Engineer: This site on Tsi6, an immunity protein from Pseudomonas aeruginosa, combines a tyrosine-bearing loop with charged residues on nearby helices. How does a minibinder cover the rings while satisfying the polar groups around them?

The target: MTPIEYIDRALALVVDRLARYPGYEVLLSAEKQLQYIRSVLLDRSLDRSALHRLTLGSIAVKEFDETDPELSRALKDAYYVGIRTGRGLKVDLP

The starting binder: SLSPKEEIKQLQRNKKEAEENKVPKSAVRHSARQAGKLAERTKDPKIKRKAEKVYKELKEILKKLQ

A model of the two together, with the target as the first chain:
């Protein structure tokens, strides 16, 4: 899967869960972070400094490992994309 | 956004997921808070009673999680 495909899979799950839990702050934070990673993948001129402050991995472990393994895995994969992007690794864009 | 009628139906579904241990404690707490807010703000007495019932049920689930 490409980097943006990992982000979009996680966003689809977060958006689905937010439709059922409107205003749930943990998921709103995850959505904002995923949208940020996505924007940086598509526009290299954006400020990338917040990629070093992503909490998607801790959200996945602390909130979802036991109750929502599919969401937890998607958030961990997206977190890994965000970390690699912040380290300046090349990212394939569609 | 959801109408009060749709909101109470969603909160009832959220309660079912909480009973099935499909959501973390923080999501159960969030749903309880939303049920309480709906109960306070709605002008429909049927929706108010339903929201109060869901609030109480979610609070009971929260007690069992800790």
């Amino acid at each position: 899967m490409t980097p943006i495909e990992y982000i979009d899979r996680a966003l689809a799950l977060v958006v689905d869960r937010l439709a059922r839990y409107p205003g749930y702050e943990v998921l709103l934070s995850a959505e904002k972070q995923l949208q940020y990673i996505r924007s940086v993948l598509l526009d290299r001129s954006l400020d990338r400094s917040a990629l070093h402050r992503l909490t998607l991995g801790s959200i996945a472990v602390k909130e979802f490992d036991e109750t929502d393994p599919e969401l937890s895995r998607a958030l961990k994969d997206a977190y890994y994309v965000g970390i690699r992007t912040g380290r300046g690794l090349k990212v394939d864009l569609p | 956004s959801l109408s009060p009628k749709e909101e109470i139906k969603q909160l009832q579904r959220n309660k079912k997921e909480a009973e099935e241990n499909k959501v973390p404690k923080s999501a159960v707490r969030h749903s309880a808070r939303q049920a309480g807010k709906l109960a306070e703000r709605t002008k429909d007495p049927k929706i108010k009673r339903k929201a109060e019932k869901v609030y109480k049920e979610l609070k009971e689930i929260l007690k069992k999680l800790q």

Analyst: Every structure here, and every verdict on whether an edit strengthens, weakens or maintains binding, is computed rather than measured. The binder meets the site with its first two helices and their connecting loop. Each mutant is compared with the parent sequence, the best design so far.

Engineer: What does N14F/H30Y do?

Analyst: Binder N14 hydrogen-bonds to the target's R20 backbone and touches its Y21, while binder H30 bonds to the backbone of target P22 and Y24. The predicted loss is large. No reliable binding mode emerges, perhaps because the larger rings cannot reproduce those bonds.

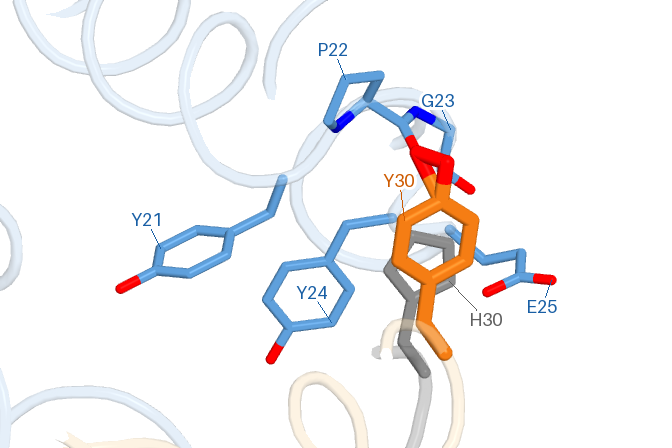
H30Y beside target Y21, P22, G23, Y24 and E25, with the old side chain gray, the new one orange and target residues blue. Here and below, any dashes link polar atoms that lie close in one sampled model; the text goes by what most predictions agree on, which may be fewer bonds.

Engineer: And E6Q/R33E?

Analyst: These positions, in helices 1 and 2, make no lasting target contact. Predicted affinity is about the same. The replacements also stay unengaged, which may be why the charge changes are tolerated.

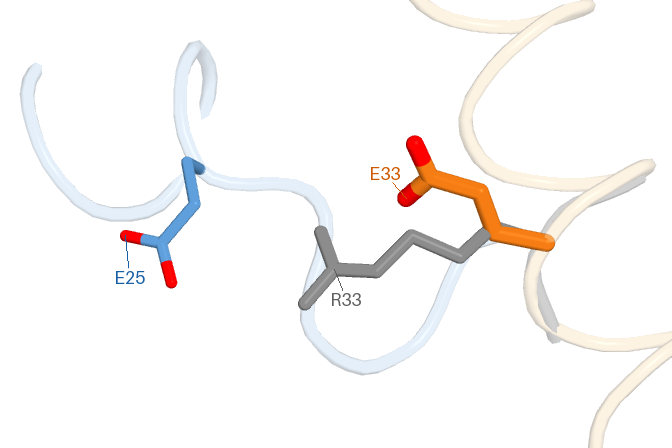
R33E with target E25.

Engineer: What about Q10W/P24N/A27Y?

Analyst: Binder Q10 bonds to the backbone of target R20, binder P24 rests on target E63 and F64, and binder A27 meets target Y21 and Y24. The modelled interaction gets much weaker, with no dependable placement. Crowding by the rings or a loosened binder loop could be responsible.

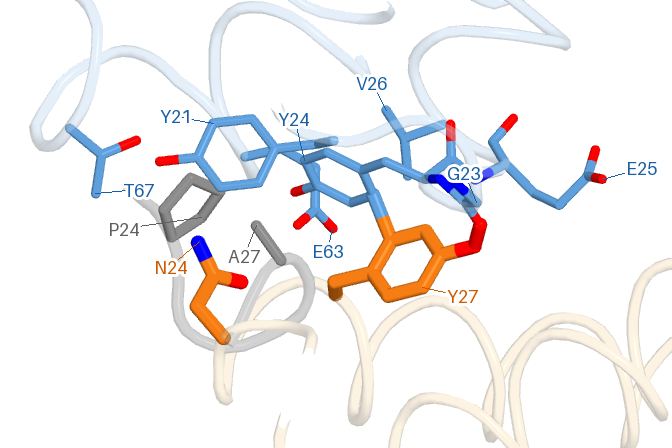
A27Y and P24N with target Y21, G23, Y24, E25, V26, E63 and T67.

Engineer: How does N14W/S26L fare?

Analyst: Binder N14 holds the target backbone, and S26 in helix 2 hydrogen-bonds to target Y24 and E63. This mutant is expected to reduce affinity sharply. Its position is uncertain, plausibly because two compact polar groups give way to hydrophobic bulk.

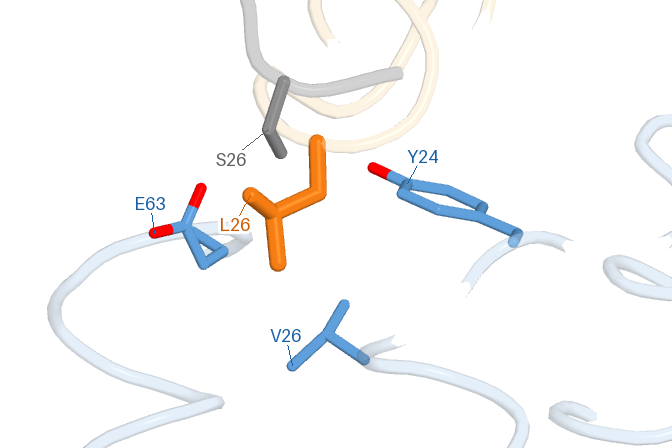
S26L with target Y24, V26 and E63.

Engineer: What happens with V23L/A27L?

Analyst: V23 in the binder loop touches target Y21, and binder A27 touches both target tyrosines. Predicted binding holds level, so the parent sequence stays. The leucines keep that packing, but position 27 loses its backbone bond to target Y24, binder N14 loses its bond to target R20, and binder Q10 shifts to target A19 and P22. Gains and losses may cancel.

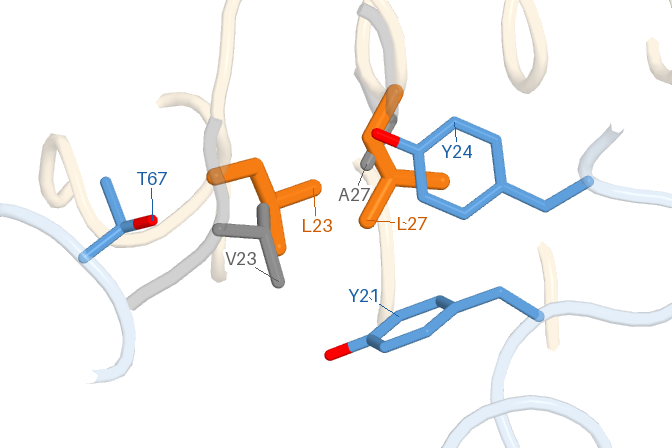
A27L and V23L with target Y21, Y24 and T67.

Engineer: And A18F/A27L?

Analyst: A18 in helix 1 has no stable contact, while binder A27 sits against the tyrosines. The pair is expected to enhance affinity and enters the parent sequence. Binder F18 now reaches target Y21, and L27 lies against both rings. Binder V23 leaves target Y21, and binder P24 trades target E63 for T67. Since A27L brings no gain alongside V23L, the new aromatic contact is the likelier cause, though neither edit appears alone.

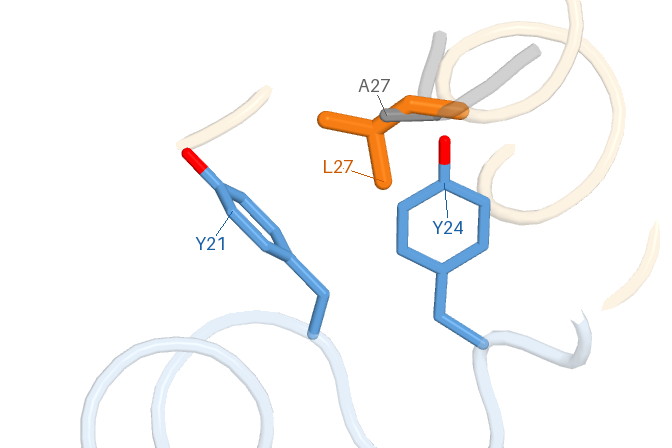
A27L with target Y21 and Y24.

Engineer: What comes of Q10L/K22P/Q34A?

Analyst: Binder Q10 bonds to the backbone of target A19 and R20, binder K22 forms a salt bridge with target E66, and binder Q34 grazes target P22. There is a slight predicted gain, and all three edits carry forward. Binder L10 lies against target R20 and P22, the new proline brushes target E66 and T67, and binder A34 is free. Nonpolar packing and a stiffer loop may outweigh the lost polar bonds.

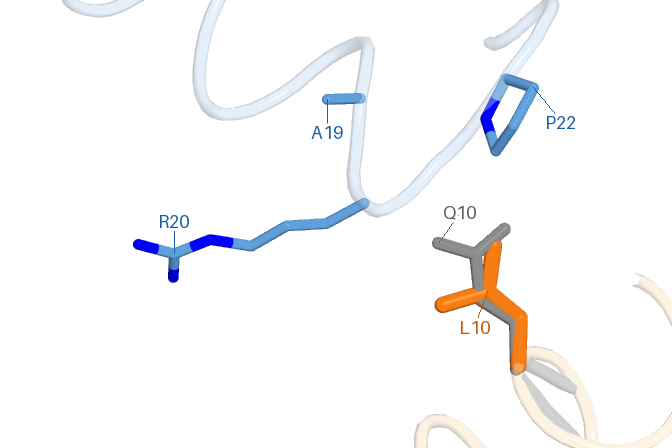
Q10L with target A19, R20 and P22.

Engineer: How about R41K/K46E/V54A?

Analyst: These residues in helices 2 and 3 lie off the interface. Modelled affinity is essentially unchanged, and the edits are dropped. The replacements stay clear of the target, which probably explains this, although binder L10 slips off target R20.

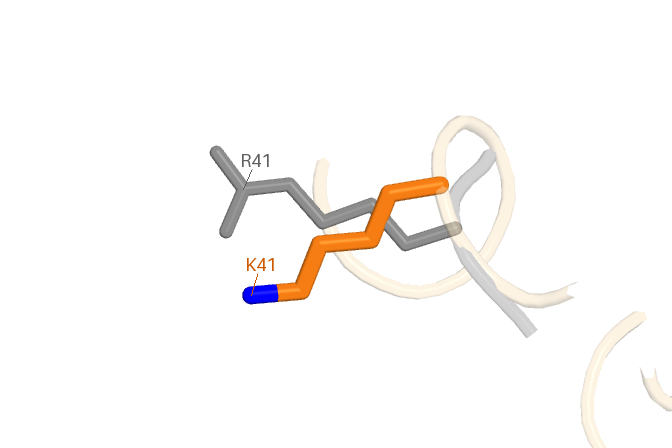
R41K, with no target residue near enough to draw.

Engineer: And R41K/L58F?

Analyst: Neither binder R41 nor L58, in helix 3, engages the target. The mutant is slightly superior by the score and becomes the parent sequence. Neither new residue engages it either, so the contacts leave this unexplained.

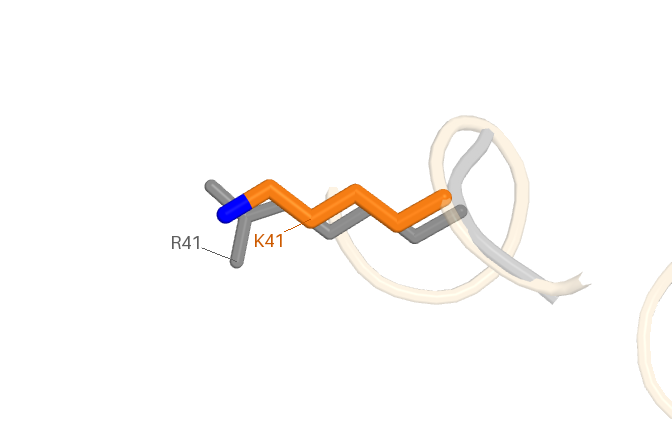
R41K, without any target residue in range.

Engineer: What does N14W/P24N/L27W do?

Analyst: Binder N14 bonds to the target backbone, binder P24 rests on target F64 and T67, and binder L27 covers the tyrosines. The edits are expected to hurt badly. No convincing complex forms, suggesting that the tryptophans are too large, the proline is needed, or both.

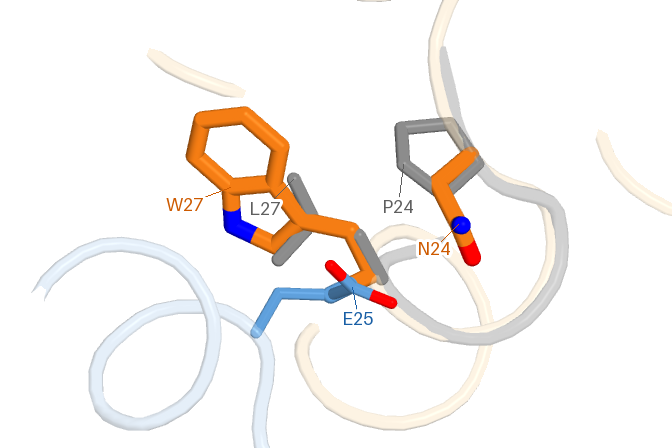
P24N and L27W with target E25, the old binder overlaid on the new pose.

Engineer: What about L10Q/P22K?

Analyst: Binder L10 contacts target R20 and P22, while the binder's own P22 leans on target T67. The result is a predicted loss. Glutamine regains the backbone bond to target R20, and lysine the salt bridge to target E66. Those bonds may not repay the cost of shedding water and giving up nonpolar packing.

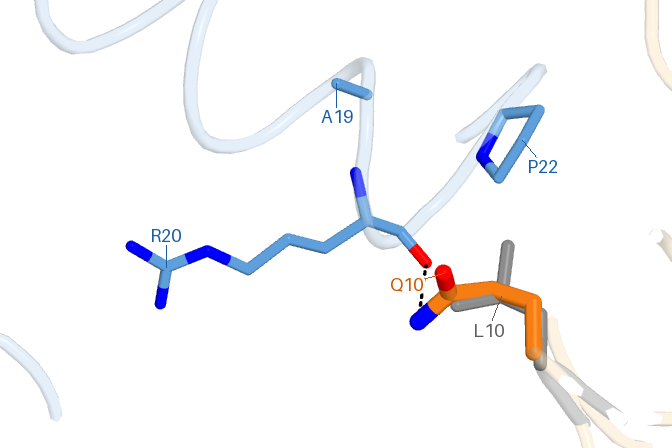
L10Q with target A19, R20 and P22.

Engineer: And N14I/P24T?

Analyst: Binder N14 engages target R20 and Y21, and binder P24 meets target F64 and T67. Predicted affinity falls steeply, and the binder finds no settled position. Isoleucine's side chain cannot hydrogen-bond and threonine lacks proline's rigidity, so either could be at fault.

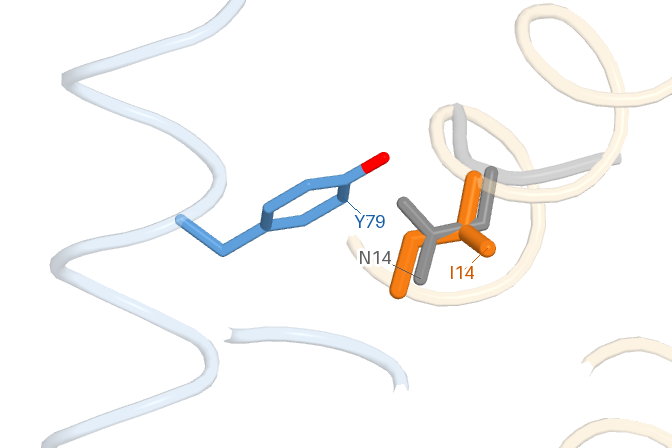
N14I with target Y79, the old binder overlaid on the new pose.

Engineer: How does P22W/S26K/H30N fare?

Analyst: Binder P22 touches target T67, binder S26 bonds to target Y24 and E63, and binder H30 holds the target loop's backbone. This mutant is far inferior by the score. Its contacts cannot be assigned reliably, but lysine may be too long, and asparagine too short, to preserve the hydrogen bonds.

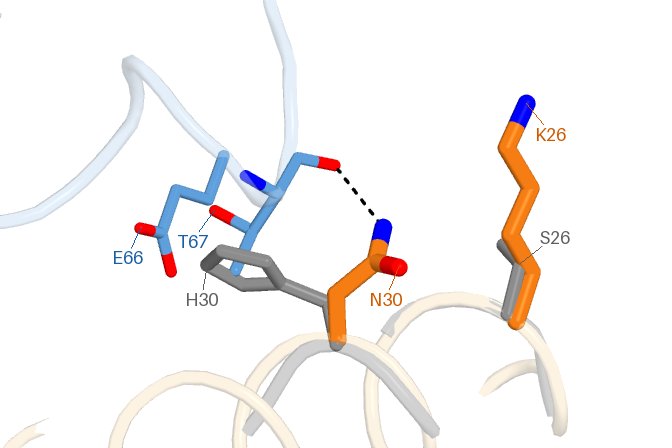
H30N and S26K with target E66 and T67, the old binder overlaid on the new pose.

Engineer: What happens with E7Q/R13E/P22K?

Analyst: E7 and R13 in helix 1 have no regular target partner, and binder P22 meets target T67. Expected affinity barely moves, and the parent sequence stands. The lysine only skims target E66 and T67, binder L10 leaves target R20, and binder H30 loses its bond to target Y24. Tolerance of P22K here suggests that L10Q drives the loss in L10Q/P22K.

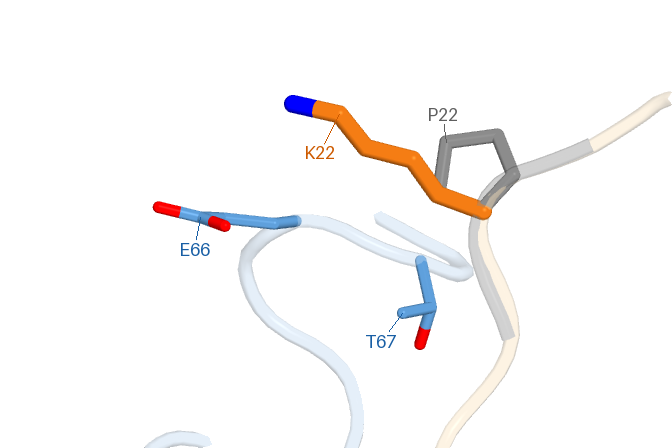
P22K with target E66 and T67.

Engineer: And R13F/L65K?

Analyst: Neither binder R13 nor L65, in helix 3, has a persistent target contact. The modelled interaction gets weaker. The replacements make none either, yet binder L10 and P22 lose their packing on target R20 and T67 respectively, and binder E17 loses its bond to target Y21. An indirect shift in the helical bundle is one possible cause.

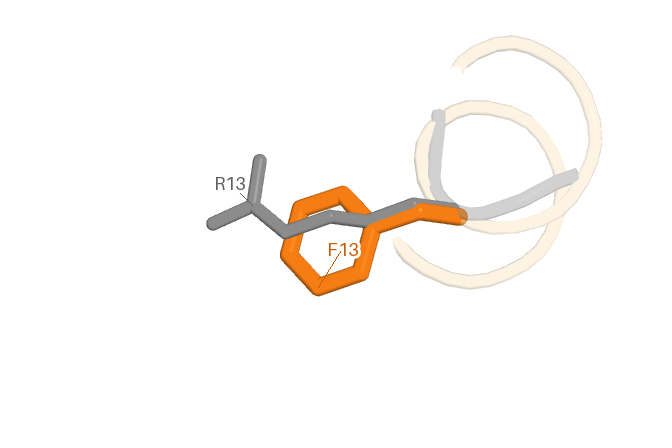
R13F, with no target residue close enough to show.

Engineer: Which design is best overall?

Analyst: The one carrying Q10L/A18F/K22P/A27L/Q34A/R41K/L58F, with a confidently modelled interface and a large predicted gain over the start.

Its sequence: SLSPKEEIKLLQRNKKEFEENPVPKSLVRHSARAAGKLAEKTKDPKIKRKAEKVYKEFKEILKKLQ

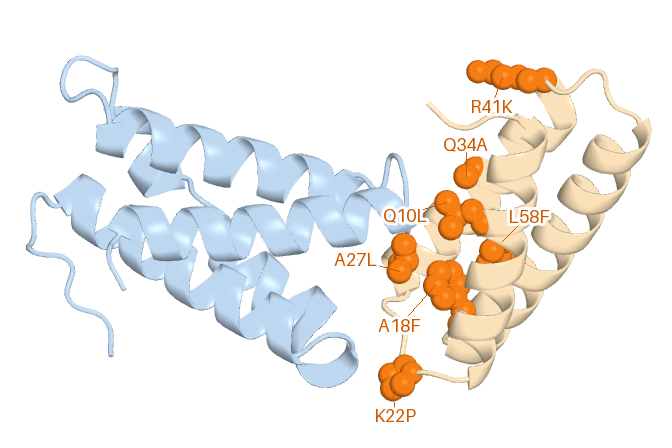
The final complex, with the target pale blue, the binder pale orange and side chains that differ from the start as orange spheres.

Engineer: What does this target want from a binder?

Analyst: The predictions favor hydrophobic packing around compact hydrogen-bonding groups. For packing, they favor leucine at binder position 10 against target R20 and P22, phenylalanine at 18 against target Y21, leucine at 27 across both tyrosines, and proline at 24 on target F64 and T67. Proline at binder position 22 seems optional.

For hydrogen bonds, they favor keeping binder N14 and H30 on the target backbone, S26 on target Y24 and E63, and E17 on target Y21. They argue against large aromatics at 27 and against replacing binder N14, P24, S26 or H30, although each warning rests on combined edits.